# Designing a minibinder for a MarR family regulator

The binder covers a largely helical surface on a DNA-binding MarR family transcriptional regulator from Actinomycetes. Prolines and small side chains lie in the middle of this patch, with arginines and a lysine around them.

Target sequence: MADAAERNSRAPASEPAETGGVSAAAGTVPTGQSSEPDVAGPAVLDALRALHASHDVLLERVAERYGIGRNDLRCLEILEREGPMRPQHLAERSRLSPAAITKVADRLVRCGFVVRQTDEADRRGYVLRVSTGHGRLRASTWDAVRADATAALGELSPAEAALLVRIAAALTDINTRHAERLEGPT

Starting binder, 63 residues: EFEELKDLAKNIKSKEDKKKFEDKFDEYWEENKVDDGEEGDALMDLYYYAMDKYPDLFDDDDD

Here is the predicted structure of the unmutated complex.
Amino acid sequence: MADAAERNSRAPASEPAETGGVSAAAGTVPTGQSSEPDVAGPAVLDALRALHASHDVLLERVAERYGIGRNDLRCLEILEREGPMRPQHLAERSRLSPAAITKVADRLVRCGFVVRQTDEADRRGYVLRVSTGHGRLRASTWDAVRADATAALGELSPAEAALLVRIAAALTDINTRHAERLEGPT
Amino acid sequence: EFEELKDLAKNIKSKEDKKKFEDKFDEYWEENKVDDGEEGDALMDLYYYAMDKYPDLFDDDDD
């Protein structure tokens, strides 16, 4: 299966720098939340929404191409980004129900995207790990996207790149905190 | 508790039974904070047992 592109196969890799729709350069931090007016300007908000929408469409097409569901792809990406983990941890990271994670794990293993590996610390348990078996599929899916994103980002000056990294980090933190705040009944 | 879940897995005769099993499976997992290792594997294996035994009922993930 496809491989090469996945090594670091973070589809979002090209996106995070572009979400630099973060507010102004100075003091963009979440601090504006207390008396927060609207998010940075209307143009920045529009750009951010467009980026998220296009990314969603892209991931939908990737899932279709892989022959798996959207939840399956989300879990695969978590494993790619964060490394091998037990199914219980994947359920927490994905916020899917235990039954859903159990089915996702089965599908990802059956489709060859994931392997079950005996946990080195606990031989009775296993972890889920991304397989190397889909290299060609992953490359044919992501190589052109990665090349185009790299070219677009390569035109940034070092100062622009640093700003975008800071903004992306700030937005990531904001989203994480509010997703946690909005988590339904516990 | 786990024995009740095993009984449900052995008696899935309808989509409604499947949903009852899945709800109890989720409940057991969450309420007992199922640990990694042997207990977690056994719980997952129980789900896979049901899937293998009743393939027609589990071929649609969205009951």

At the start, the binder's helix 2 lies against target Pro98 and Ala99, while helix 3 covers Thr102 and its neighbors. Every residue named here with a number above 63 is the target's, and all others are the binder's.

Each round applies swaps to the parent sequence, the best design so far. All structures and outcomes come from computational predictions of the interface, not from measurements.

## 1. Gly37Pro+Met44Tyr+Asp62Asn

If Gly37Pro+Met44Tyr+Asp62Asn is introduced, predicted binding suffers. In the parent, Met44 on helix 3 rests against target Pro87 and Thr102, Gly37 only grazes the surface, and Asp62 has no lasting partner. The variant cannot be placed reliably on the target, so crowding by the rigid tyrosine is only a guess. The parent stays.

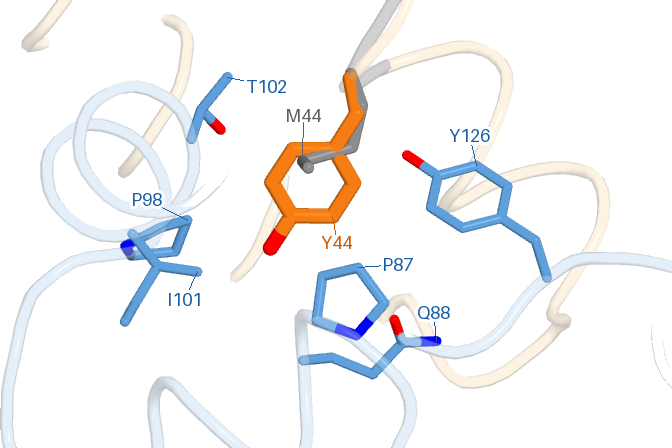
Met44Tyr, with the old side chain in gray, the new one in orange, and target residues including Pro87 and Thr102 in blue. Each close-up shows one of several predicted models, with close polar atoms joined by dashes; the text goes by what most predictions agree on, which may be fewer bonds.

## 2. Gly37Pro+Tyr47Phe

In the modelled complex, Gly37Pro+Tyr47Phe binds more favorably than the parent sequence. Pro37, at the start of helix 3, now leans on target Arg86, although binder Asp36 loses its packing and salt bridge there. Phe47 keeps the tyrosine's contacts with Ala99, Thr102 and Lys103, suggesting that the hydroxyl is dispensable. Either swap could supply the gain, and both are carried forward.

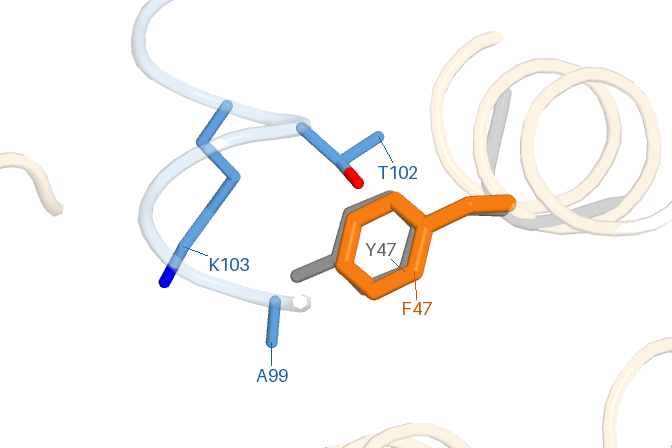
Tyr47Phe beside target Ala99, Thr102 and Lys103.

## 3. Ile12Leu+Lys33Ala+Asp41Ser

The Ile12Leu+Lys33Ala+Asp41Ser change seems to help predicted binding. Lys33 on helix 2 has no stable partner, whereas Ala33 forms a backbone hydrogen bond to target Gln88. Ser41 touches Tyr126 more lightly than the aspartate does, and Met44 now reaches that ring. Phe25 gains contact with Thr102, and Asp63 with Asn71, while position 12 stays out of the interface. Smaller side chains may let the helices settle, though no swap is tested alone. All three are kept.

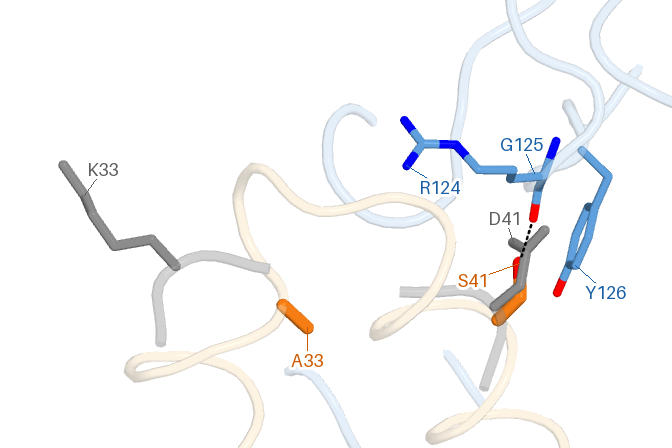
Asp41Ser and Lys33Ala, with target Arg124, Gly125 and Tyr126.

## 4. Glu30Leu+Val34Pro+Asp56Glu

The binder bearing Glu30Leu+Val34Pro+Asp56Glu is predicted to perform like the parent sequence. Leu30 on helix 2 packs against target Pro98, which the glutamate only brushes. Loop position 34 remains marginal, position 56 remains unengaged, and the Asp63 bond to Asn71 disappears. The extra hydrophobic contact brings no net gain, and the parent is retained.

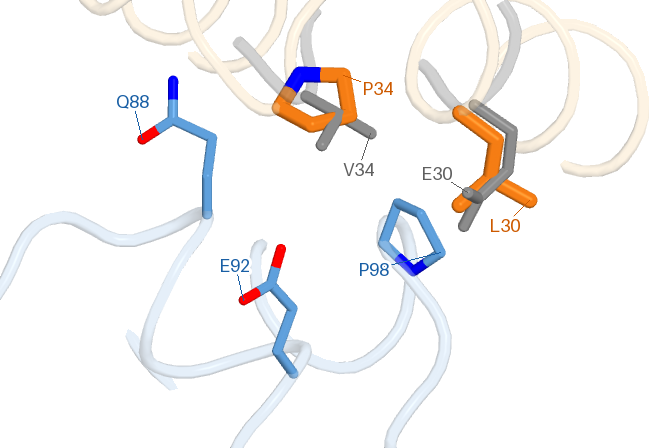
Glu30Leu and Val34Pro, with target Gln88, Glu92 and Pro98.

## 5. Glu22Asp+Asp45Asn

Set against the parent sequence, Glu22Asp+Asp45Asn shows inferior computed binding. Glu22 on helix 2 lies over target Ala99 and forms a salt bridge with Lys103. Aspartate keeps the charge but loses the bridge, probably because it is one methylene shorter. Asn45 gives up a faint contact with Arg116, and Met51 and Asp61 stop packing against Lys103. Both swaps are dropped.

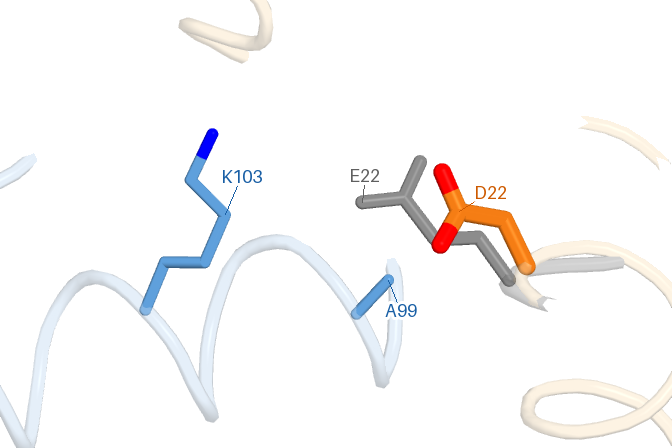
Glu22Asp near target Ala99 and Lys103.

## 6. Phe25Leu+Phe47Ile

With Phe25Leu+Phe47Ile, the predicted verdict is severe impairment. The parent's two rings, one from helix 2 and one from helix 3, together cover target Pro98, Ala99, Thr102 and Lys103. No trustworthy arrangement emerges for the variant, which is discarded. Both replacements are hydrophobic, so aromatic size or shape probably matters at one or both positions.

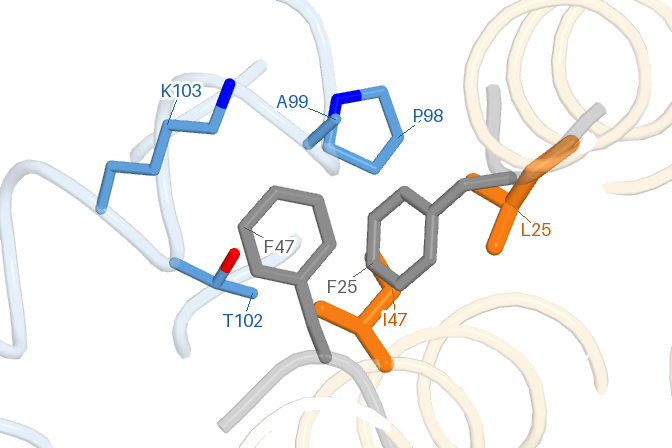
Phe47Ile and Phe25Leu, with target Pro98, Ala99, Thr102 and Lys103.

## 7. Trp29Phe+Asp45Val+Asp63Ser

In the computed complex, Trp29Phe+Asp45Val+Asp63Ser binds far less favorably than the parent sequence. Trp29 on helix 2 spans target Pro87, Gln88 and Pro98, but the smaller phenylalanine misses Pro87. Val45 loses touch with Arg116, and Ser63 forfeits the terminal aspartate's contacts, including a salt bridge with Lys103. Hydrogen bonds from Ala33 and Tyr48 also vanish. Lost ring area and lost charge may both contribute, and the parent stands.

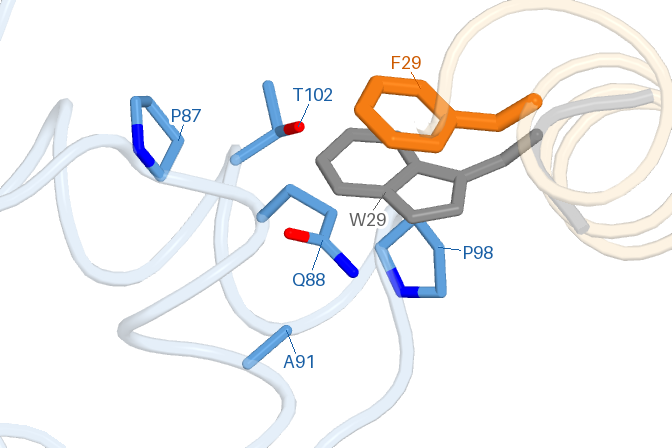
Trp29Phe among target residues including Pro87, Gln88 and Pro98.

## 8. Phe25Tyr+Asp26Gln

The Phe25Tyr+Asp26Gln change seems to do little to predicted binding. Tyr25 preserves the ring's packing and adds a hydrogen bond to target Thr102. Its neighbor Gln26 still meets Pro98 but lacks the aspartate's bond to the Ala99 backbone, and the backbone bonds from Ala33 and Asp63 are lost too. Gains and losses may cancel. Neither swap is adopted.

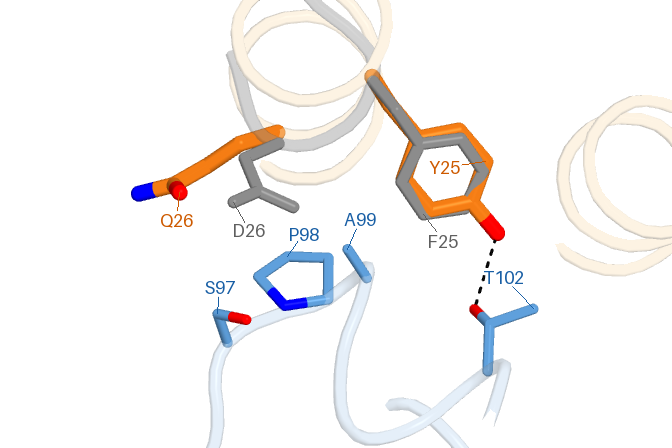
Phe25Tyr and Asp26Gln, with target Ser97, Pro98, Ala99 and Thr102.

## 9. Glu22Ala+Asp45Phe

The binder bearing Glu22Ala+Asp45Phe is expected to fall far short of the parent sequence. Ala22 cannot form a salt bridge with target Lys103, and Asp61 also lets go of that lysine. Phe45 finds no lasting partner. As in round 5, weaker charge pairing is a plausible cause, but both rounds also remove the acid at 45, so position 22 cannot take all the blame. The variant is set aside.

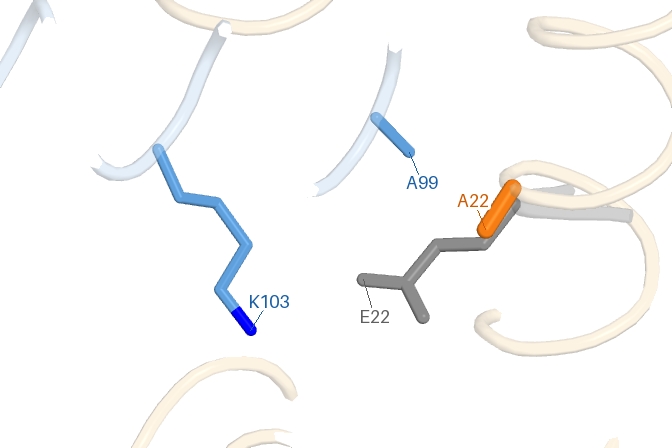
Glu22Ala near target Ala99 and Lys103.

## 10. Asp26Asn+Pro37Gly+Met44Tyr

Compared with the parent sequence, Asp26Asn+Pro37Gly+Met44Tyr has far poorer predicted binding. Asn26 retains the aspartate's contacts, but Gly37 leaves target Arg86, and Tyr44 keeps Pro87 and Thr102 while losing Tyr126. On helix 2, Phe25, Trp29 and Ala33 each lose a contact. Tyrosine may wedge the surfaces apart, which would also fit round 1, though neither round isolates it. Nothing is carried forward.

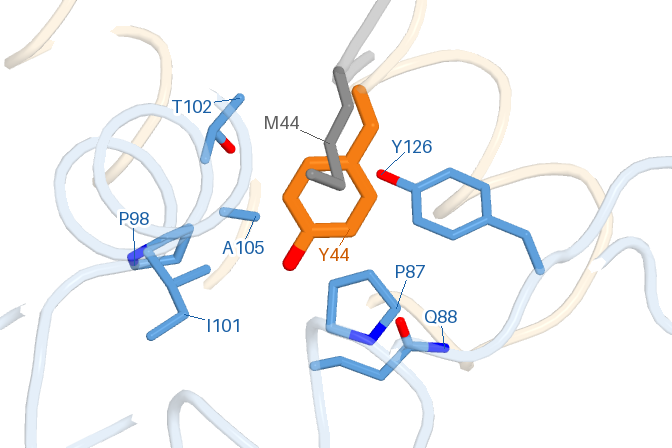
Met44Tyr among target residues including Pro87, Thr102 and Tyr126.

## 11. Tyr48His+Met51Tyr

If Tyr48His+Met51Tyr is introduced, predicted binding drops sharply. On the parent's helix 3, Tyr48 hydrogen-bonds to the backbone of target Thr102 and lies against Thr102, Asp106 and Arg116, while Met51 rests on Lys103. Histidine may be too short, or the new tyrosine too bulky, but the variant's placement is too uncertain to tell. The parent remains.

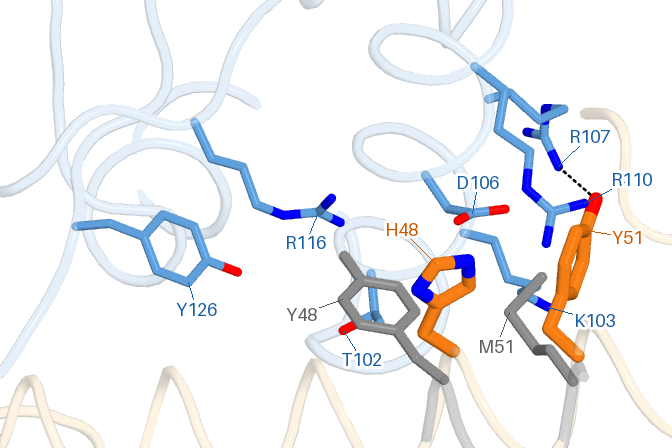
Tyr48His and Met51Tyr, with target residues including Thr102, Lys103, Asp106 and Arg116.

## 12. Glu22Asp+Tyr48Arg+Asp61Glu

As modelled, Glu22Asp+Tyr48Arg+Asp61Glu binds much less favorably than the parent sequence. Arg48 still reaches target Asp106 and Arg116, but it loses the hydrogen bond to Thr102 and puts a positive charge beside Arg116. Both Asp22 and Glu61 disengage, giving up their salt bridges with Lys103. Repulsion and lost pairing probably add up, and the swaps are rejected.

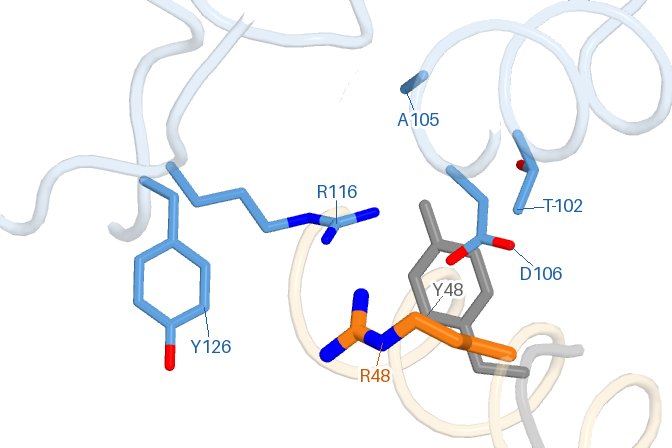
Tyr48Arg beside target residues including Thr102, Asp106 and Arg116.

## 13. Asp36Thr+Met51Asp

The Asp36Thr+Met51Asp change seems to hurt predicted binding badly. In the parent, loop residue Asp36 only skims target Gln88, while Met51 offers Lys103 a flexible nonpolar chain. Aspartate at 51 would remove that surface and might repel nearby Asp106. This is conjecture, since the variant has no dependable bound structure. The parent is kept.

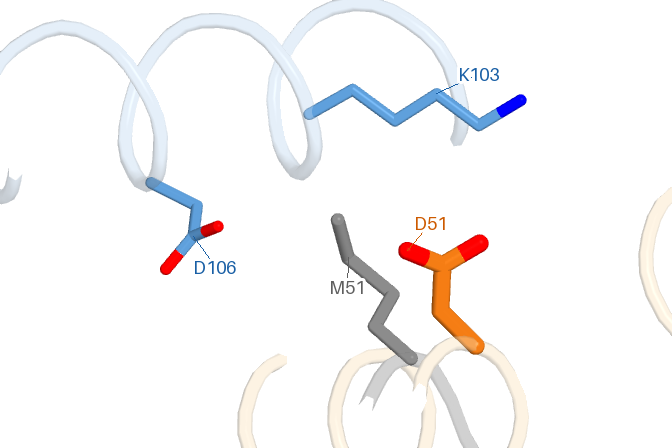
Met51Asp near target Lys103 and Asp106.

## 14. Glu30Asn+Asp61Asn

The binder bearing Glu30Asn+Asp61Asn roughly matches the parent sequence in predicted binding. Position 30 grazes target Pro98 either way. In the binder's tail, Asn61 loses the salt bridge with Lys103 and the backbone hydrogen bond to Arg107. These contacts appear dispensable, perhaps because Glu22 still pairs with the lysine. The parent is unchanged.

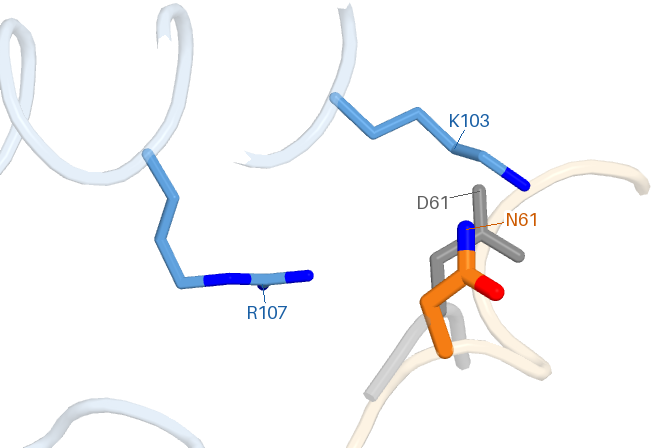
Asp61Asn near target Lys103 and Arg107.

## 15. Gly40Glu+Asp62Asn

Set against the parent sequence, Gly40Glu+Asp62Asn shows superior computed binding. Gly40 on helix 3 hardly meets the target, whereas Glu40 packs against Arg86 and Pro87, forms a salt bridge with Arg86, and hydrogen-bonds to the Gln88 backbone. Trp29 gains a hydrogen bond to Gln88, and the Ala33 and Val34 backbones bond to Arg86, while Ala33 releases Gln88 and Asp63 releases Asn71. Asn62, previously unengaged, only brushes Arg107, so Glu40 is the likelier contributor, although it is not tested alone. Both swaps are kept.

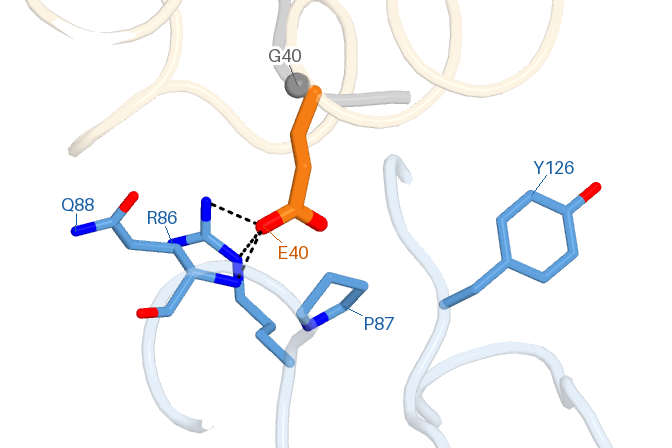
Gly40Glu beside target Arg86, Pro87, Gln88 and Tyr126.

## The resulting design

The best design overall comes from round 15 and is predicted to bind far better than the start. It carries Ile12Leu+Lys33Ala+Gly37Pro+Gly40Glu+Asp41Ser+Tyr47Phe+Asp62Asn.

Final sequence: EFEELKDLAKNLKSKEDKKKFEDKFDEYWEENAVDDPEEESALMDLFYYAMDKYPDLFDDDND

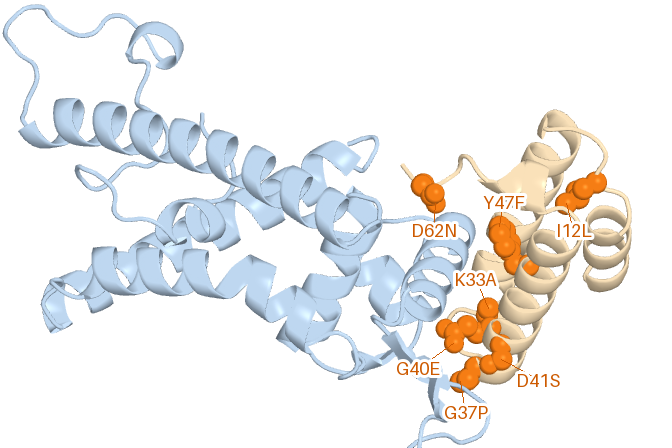
The whole final complex, with the target in pale blue, the binder in pale orange, and side chains that differ from the start as orange spheres.

## What this target wants

Because the swaps come in groups, each preference is an inference. The predictions favor broad aromatic side chains over target Pro87, Pro98, Ala99 and Thr102: phenylalanine or tyrosine at binder position 25, tryptophan at 29, phenylalanine at 47 and tyrosine at 48. Flexible methionines at 44 and 51 complete this core.

Around it, they favor acids long enough to reach the basic rim, with Glu22 facing target Lys103 and Glu40 facing Arg86. Proline at 37 and small residues at 33 and 41 accompany gains, while position 30 seems tolerant.

The predictions argue against shrinking the core rings, placing tyrosine at 44, placing tyrosine or aspartate at 51, or adding positive charge at 48 beside target Arg116. Shortening Glu22 or replacing Asp45, which pairs with Arg116 in the final model, is also best avoided.